A nanobody against a bacterial DUF4031 domain-containing protein

The nanobody covered a surface of the bacterial DUF4031 domain-containing protein where tryptophan-rich strands met polar helix and loop residues. All complexes described here were modelled, and the outcomes drawn from them are predictions, not measurements.

Target: MAVYVDAAIWKWAGHLWCHLLADNTDELHRFAAELGIKRSSYQGPPKTSAPHYDITGFERDRAVRLGAIECSREQIVAIFRRVRVPNGKSKR

Starting binder: EVQLVESGGGLVQPGRSLTLSCAASGFTLSGRGVGWYRQAPGKQRELVAAIKNGYINYADSVKGRFTISRDNAKNSIYLQMNSLRPEDTALYYCAALDSIILKLYWGQGTQVTVSS

A model of the two together, with the target as the first chain:
Amino acid sequence: MAVYVDAAIWKWAGHLWCHLLADNTDELHRFAAELGIKRSSYQGPPKTSAPHYDITGFERDRAVRLGAIECSREQIVAIFRRVRVPNGKSKR
Amino acid sequence: EVQLVESGGGLVQPGRSLTLSCAASGFTLSGRGVGWYRQAPGKQRELVAAIKNGYINYADSVKGRFTISRDNAKNSIYLQMNSLRPEDTALYYCAALDSIILKLYWGQGTQVTVSS
């Protein structure tokens, strides 16, 4: 039951952005909905490799107040690797 | 394979309108940073319009004349270009951001020529 964010440092469409991840997809969607993030913004399998949302710096501030864990870039990369396989049973 | 394919370019008279389309295959545009760039002969490629989720940004030179939009069901973005001017003449490119690796994917471009 953990939700994670990294630093909001890349720019697009006039905003700074970061990633929102979670230990599982149901938690991810519930947390994103609480932030007011539309489900249409979700990026995940089968079309993308890692379940996540991209959120703005303002949305990041709210996420941290709601209990999201602030992560370094290295920590976020590790989480992406952990969650990008929908079922980790086939890792060899 | 990841592809972005632009269409809708052409030769038009000043003051007229065009709609550009960009269709993505091999990946989903929903949630991604996407946008339009253009490159006139002898000039550097420049941002025209960018959209991500509900946020939109335009170059000053096109603000009020161009409108970017997205249709997630068709996995496509559009650029409505109104009140076209000769200085809008350029090769127009669709771009999509992979936010995990911070890489832009580009289309091959569609030519817009505004001339009498």
């Amino acid at each position: 039951m953990a939700v994670y964010v990294d630093a909001a440092i890349w720019k697009w469409a006039g905003h700074l952005w970061c990633h929102l991840l979670a230990d599982n997809t149901d938690e991810l969607h519930r947390f994103a909905a609480e932030l007011g993030i539309k489900r249409s913004s979700y990026q995940g399998p089968p079309k993308t490799s890692a379940p996540h949302y991209d959120i703005t710096g303002f949305e990041r501030d709210r996420a941290v107040r709601l209990g999201a864990i602030e992560c370094s870039r290295e920590q976020i990369v590790a989480i992406f690797r952990r969650v990008r396989v929908p079922n980790g049973k086939s890792k060899r | 394979e990841v592809q972005l394919v632009e269409s809708g370019g052409g030769l038009v008279q000043p003051g007229r309108s065009l709609t550009l389309s960009c269709a993505a295959s091999g990946f989903t545009l929903s949630g991604r940073g996407v946008g339009w760039y253009r490159q006139a002969p002898g000039k550097q490629r420049e941002l025209v319009a960018a959209i991500k989720n509900g946020y939109i940004n335009y170059a000053d030179s096109v603000k009020g004349r161009f409108t970017i939009s997205r249709d997630n069901a068709k996995n496509s973005i559009y650029l409505q270009m109104n009140s076209l001017r000769p200085e809008d003449t350029a090769l127009y490119y669709c771009a999509a951001l992979d936010s995990i690796i911070l890489k832009l994917y580009w289309g091959q471009g569609t030519q817009v020529t505004v001339s009498s």

Numbering runs sequentially along each chain, not by an antibody scheme. Initially, CDR1 lay along target S40, Q43 and K47, CDR2 covered W12, W17 and D54, and CDR3 reached W10, H19 and F80. Each variant was built on, and compared with, the best design so far, called the reference.

1. S30→K + V34→F + G35→L scored far below the starting design. In CDR1, S30 had hydrogen-bonded to the backbone of target S40, V34 had bonded through its own backbone to target W12, and G35 had grazed that tryptophan. The larger side chains may have crowded this region, but no reliable pose emerged.

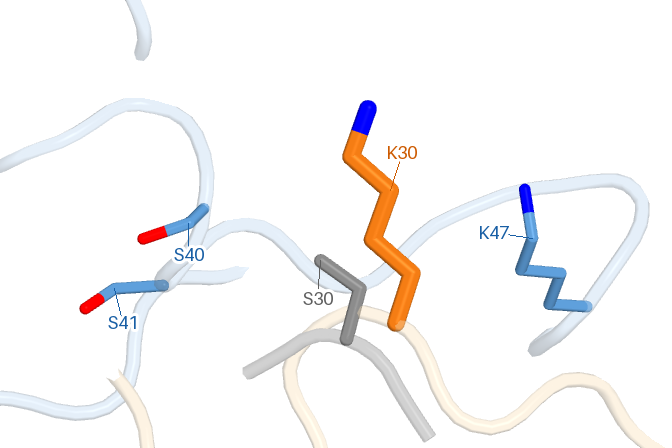
S30→K near target S40, S41 and K47, with the old side chain gray, the new one orange and target residues blue. Each close-up shows one of several predicted models, with close polar atoms joined by dashes; a bond that most other predictions lack is treated as absent in the text.

2. With S30→A + G31→E + Y55→V + L97→F, the modelled interface deteriorated sharply, leaving the binder's placement uncertain. Binder Y55 had rested against target H15, W17 and T56 and hydrogen-bonded to E59. Valine has neither the ring nor the hydroxyl for that, one plausible contributor.

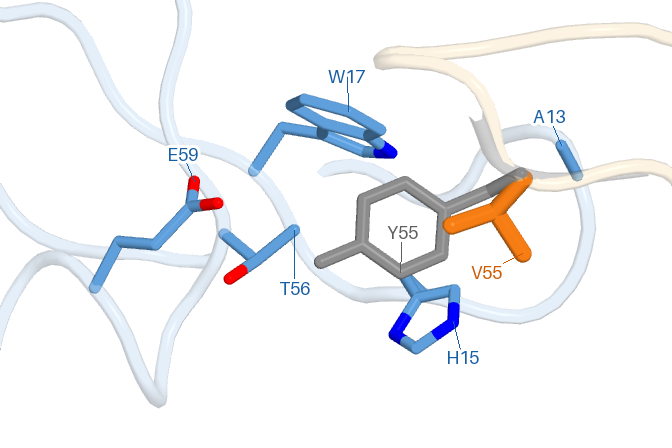
Y55→V, overlaid on the earlier pose, near target H15, W17 and E59.

3. S30→T + G31→Q + S99→T was inferior by the score. In CDR3, T99 added contacts with target H19 and D54, while binder Q31 lay against target S41 and Q43. These gains apparently did not offset the lost hydrogen bonds from binder positions 30, 53 and 55 to target S40, S41 and E59.

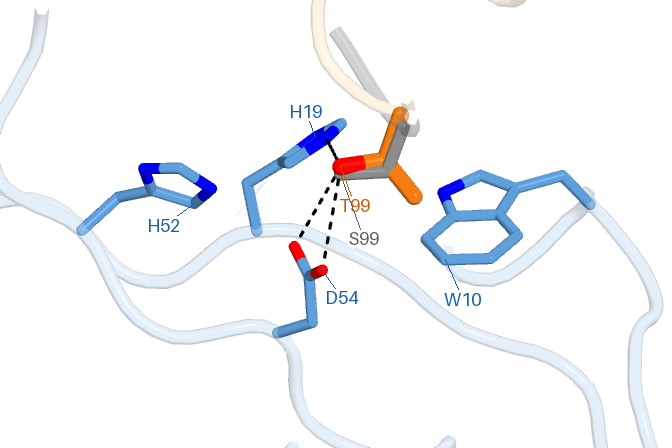
S99→T among target W10, H19, H52 and D54.

4. R32→V + K52→V + L97→F was expected to reduce affinity greatly. Binder K52 had lain across target W12 and W17 and formed a salt bridge with D54, which valine cannot do. Phenylalanine may also have fitted poorly where binder L97 met target W10 and W12, though no dependable structure showed this.

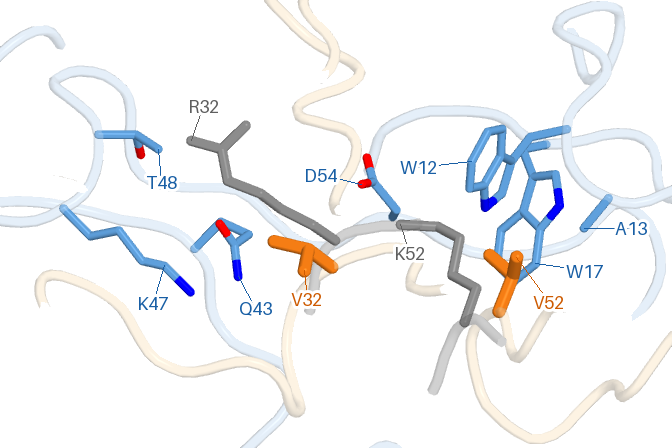
K52→V and R32→V with target W12, W17, T48 and D54.

5. A50→W + K52→Q + N53→H + I100→S scored far below the reference and could not be placed reliably. Tryptophan perhaps overfilled the space beside target W12 and A13, while serine removed the hydrophobic side chain that had met target H52 and F80.

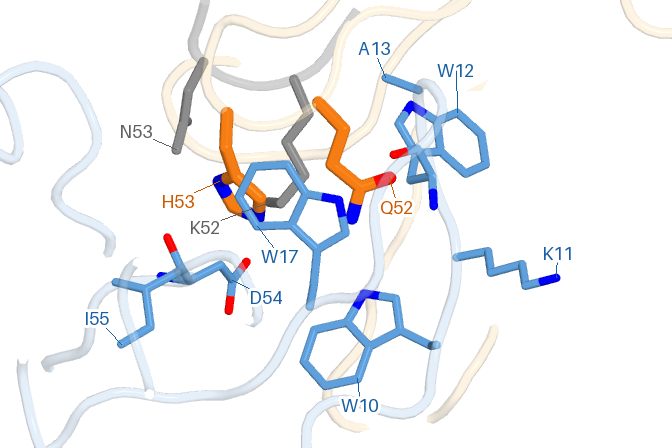
K52→Q and N53→H, overlaid on the earlier pose, near target W12, W17 and D54.

6. T28→G + G31→I + I100→Y + L102→I was expected to hurt. Binder I31 kept the backbone bond to target Q43 and reached K47, but binder G28 made no steady contact. Tyrosine at 100 met target F80 without H52, and hydrogen bonds to target S40 and S41 disappeared, although binder N53 gained one to the backbone of target D54.

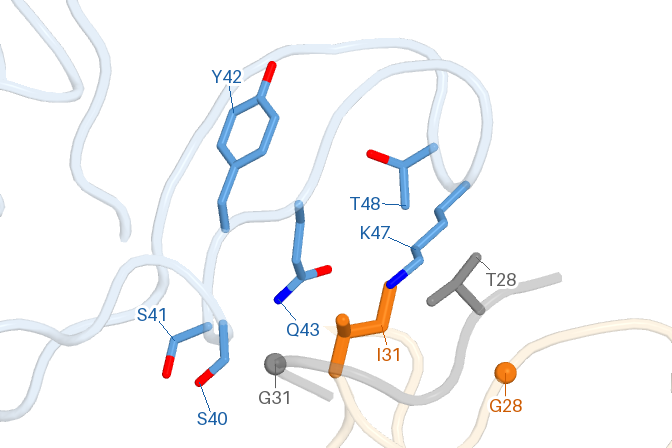
G31→I and T28→G beside target S40, Q43 and K47.

7. The modelled interface deteriorated severely with F27→T + S30→E + G33→I + L97→V. Isoleucine added bulk where binder G33 had brushed target W12, and valine shortened the leucine that had met target W10 and W12. Without a trustworthy pose, the cause remained open.

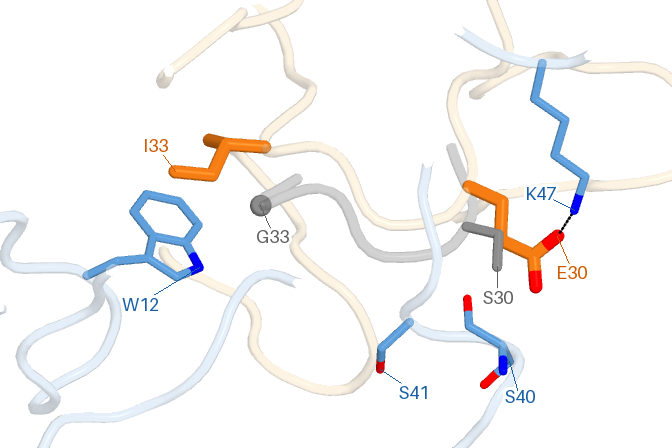
S30→E and G33→I near target W12, S40 and K47.

8. R32→Y + K52→F + N53→H scored below the reference. Binder F52 touched target W10, W12 and W17 but gave up the salt bridge to target D54, which now hydrogen-bonded to binder H53. Binder S30, Y55 and S99 each lost a hydrogen bond, possibly outweighing the added aromatic contact.

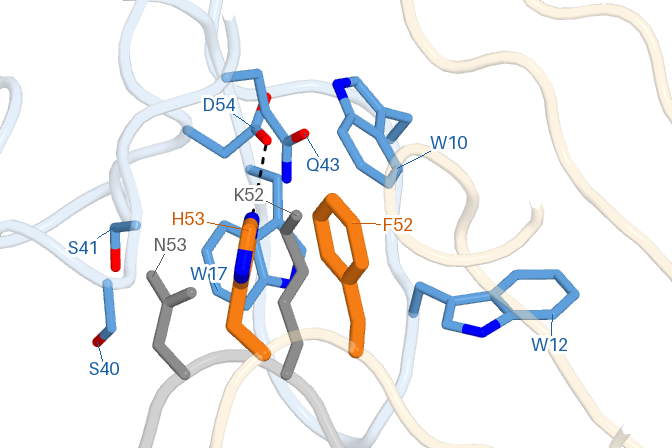
K52→F and N53→H among target W10, W12, W17 and D54.

9. T28→W + G31→N + I101→H + L102→Y scored above the reference and took its place. Binder N31 kept the backbone bond to target Q43 and added hydrogen bonds to the backbones of S40 and Y42, a role suited to a short amide. Binder W28 lay against target K47, and Y102 traded target W10 for I9 and R73. With new bonds to target H19 and R73, these changes apparently outweighed the bonds lost by binder S30, N53 and Y55.

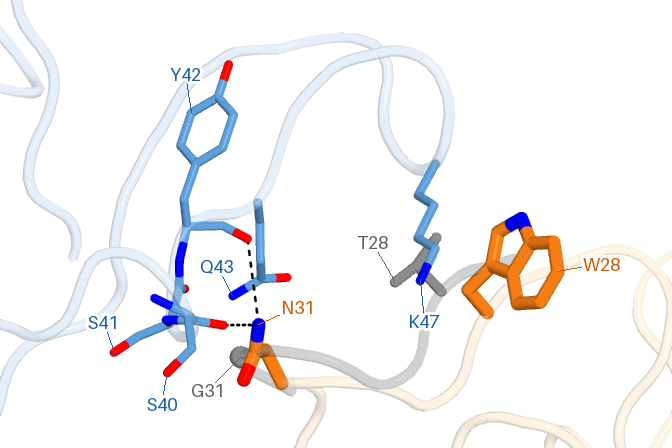
G31→N and T28→W beside target S40, Y42, Q43 and K47.

10. With I51→L + K52→L + I56→Y + L104→I, the modelled interface improved, and all four replacements were carried forward. Binder L52 nestled among target W10, W12 and W17, suggesting that hydrophobic packing could stand in for the salt bridge. The other replaced positions kept their contacts, while binder S30 and R32 gained hydrogen bonds to the target's K47–T48 loop. No single replacement could be credited.

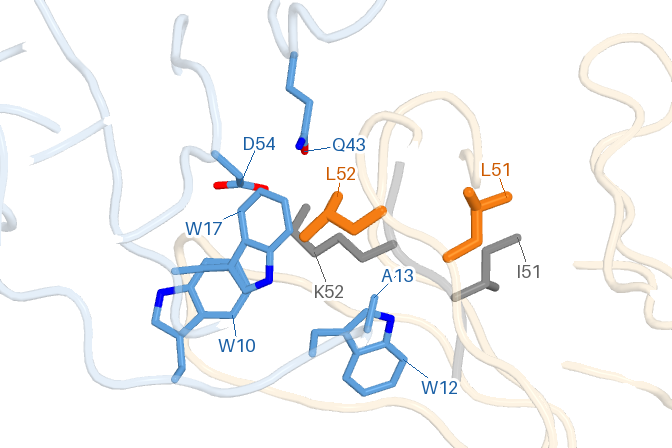
K52→L and I51→L with target W10, W12, W17 and D54.

11. N31→Q + S99→L + I100→H + Y102→L was expected to reduce affinity. The longer amide of binder Q31 lost the bond to target Y42. Binder L99 packed more widely but surrendered hydrogen bonds to target H19 and D54, probably a poor exchange beside polar groups. Leucine at 102 also lost tyrosine's bond to target D6.

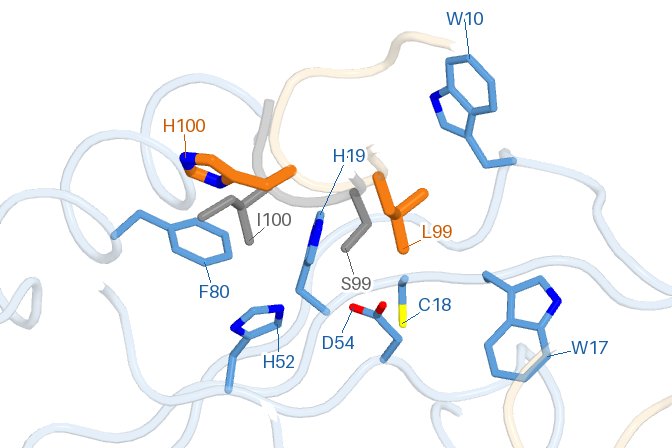
S99→L and I100→H near target W10, H19, D54 and F80.

12. N53→S + Y55→G + L97→I was far inferior by the score, with no well-defined complex. Binder N53 and Y55 had both covered target W17 while hydrogen-bonding to the target's D54 backbone and E59, respectively. Shrinking both likely stripped CDR2 of much of that support.

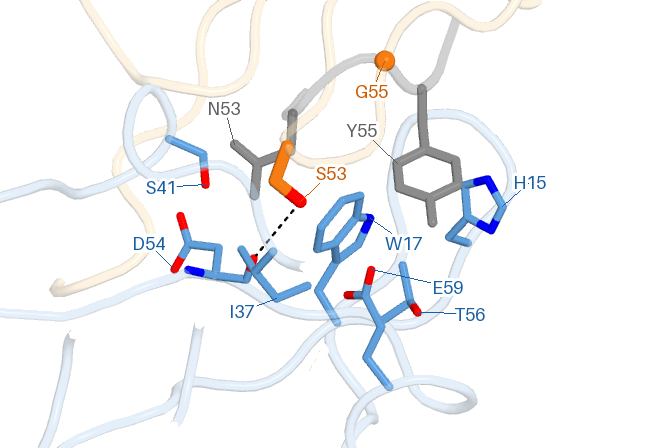
N53→S and Y55→G beside target H15, W17, D54 and E59.

13. G26→D + G54→D + S99→D was expected to enhance affinity and became the reference. The binder's new D54 formed a salt bridge with target K38, where glycine had made no steady contact. Binder D99 hydrogen-bonded to target H19 and H52, although it sat near the like charge of target D54. Binder D26 only skimmed target K91 and R92. The three contributions were not separated.

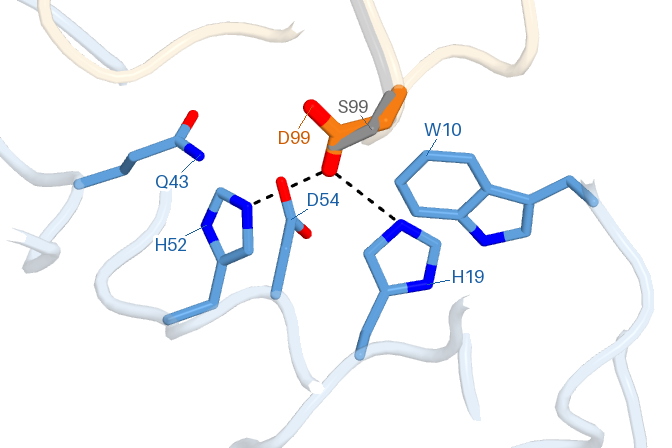
S99→D among target W10, H19, H52 and D54.

14. R32→E + D54→P + Y56→N + D99→I scored far below the reference and yielded no credible pose. It reversed the charge of binder R32, which had bonded to target K47 and T48, and removed the carboxylates that had engaged target K38, H19 and H52. Any of these losses could have mattered.

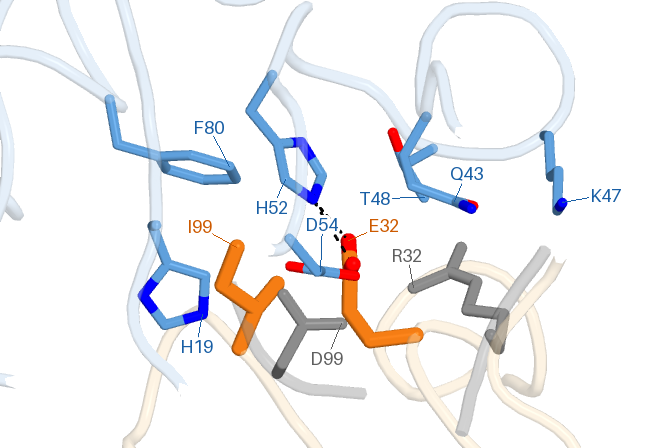
D99→I and R32→E with target H19, K47, T48 and H52.

15. N53→H + D98→E + D99→Q was expected to hurt badly. Binder Q99 replaced the like-charge pairing with a hydrogen bond to target D54, yet lost the side-chain bonds to target H19 and H52, which may have been worth more. Binder E98 made no steady contact, and R32 lost its bonds to target K47 and T48.

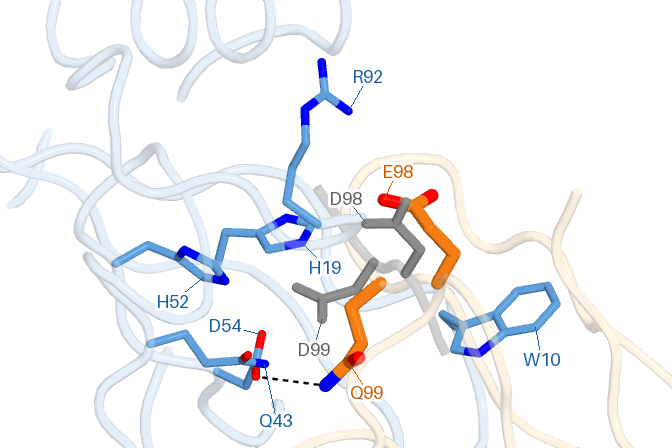
D99→Q and D98→E near target H19, H52, D54 and R92.

16. Under L51→N + L52→F + Y55→P + N57→Y, the modelled interface deteriorated greatly and the pose became unreliable. These CDR2 positions had contacted the target stretch from W10 to W17. Proline removed tyrosine's ring and hydroxyl and may also have distorted the loop.

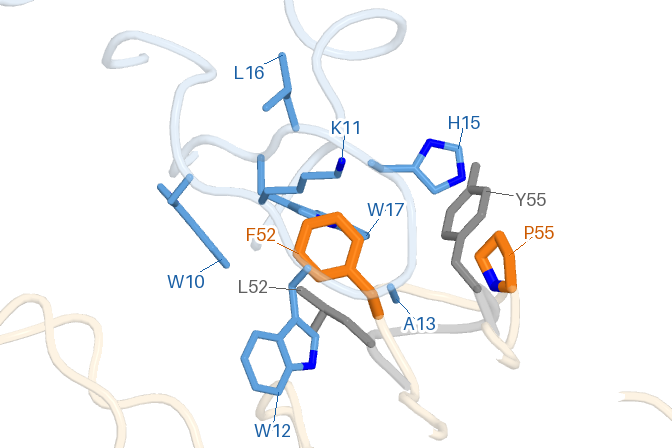
L52→F and Y55→P, overlaid on the earlier pose, near target W10, W12, H15 and W17.

17. F27→N + A50→V + N53→D + N57→Y was markedly inferior by the score. Binder A50 and N57 had sat against target A13, perhaps with little room to grow, and aspartate at 53 could have repelled target D54. The complex was too uncertain to check either idea.

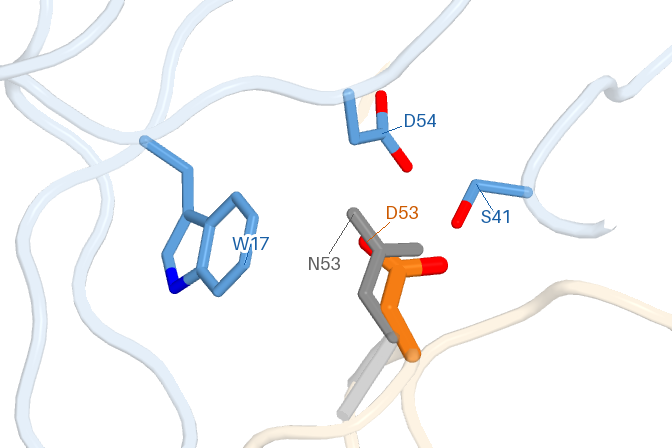
N53→D, overlaid on the earlier pose, beside target W17, S41 and D54.

18. V34→F + L52→F + Y105→W scored far below the reference, without a settled placement. Binder V34 had made a backbone bond to target W12, and L52 had fitted against target W10 and W17. Added rings may have crowded this cluster.

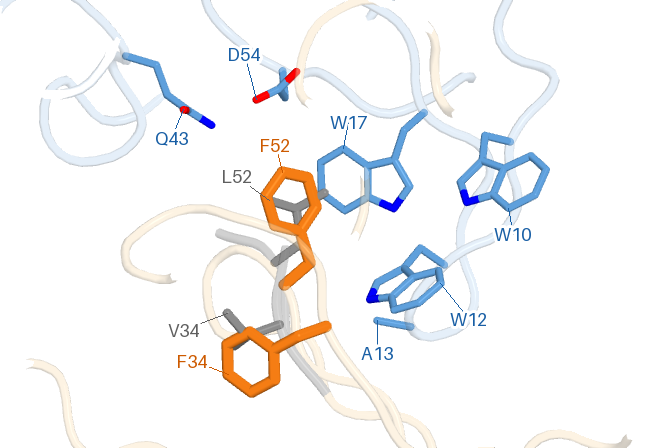
L52→F and V34→F with target W10, W12 and W17.

The best design was variant 13, which also carried the replacements of variants 9 and 10. It scored far above the start, and its interface was predicted with confidence.

Final binder: EVQLVESGGGLVQPGRSLTLSCAASDFWLSNRGVGWYRQAPGKQRELVAALLNDYYNYADSVKGRFTISRDNAKNSIYLQMNSLRPEDTALYYCAALDDIHYKIYWGQGTQVTVSS

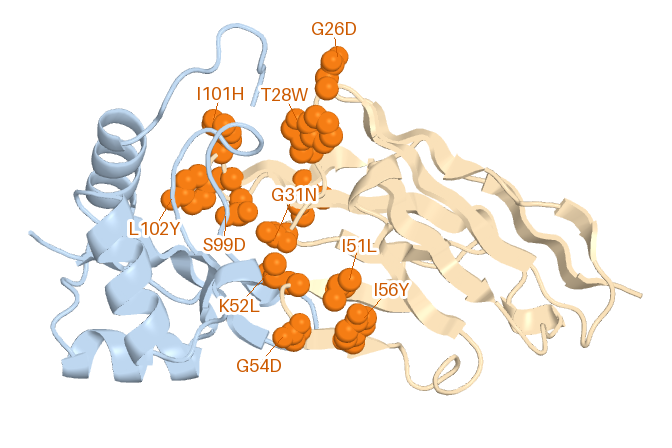
The whole final complex, with the target pale blue, the binder pale orange and side chains that differ from the start as orange spheres.

The predictions favored a hydrophobic centre bordered by polar contacts. Binder Y37, A50, L52 and L97 covered target W10, W12 and W17, supported by backbone bonds from binder V34 and L51. Asparagine at binder position 53 and tyrosine at 55 combined packing against target W17 with hydrogen bonding, while binder I100 covered target F80.

Around that centre, the favored binder had a short amide at 31 for the target's S40–Y42 backbone, arginine at 32 for K47 and T48, aspartate at 54 for K38, and aspartate at 99 for H19 and H52. Aromatics at binder positions 28 and 102 rested against target K47 and R73.

The predictions disfavored variants that enlarged binder positions 33–35 or 50, placed phenylalanine at 52 or a hydrophobic side chain at 99, or replaced N53, Y55, L97 or I100. Because replacements always came in groups, each single-position preference remains an inference.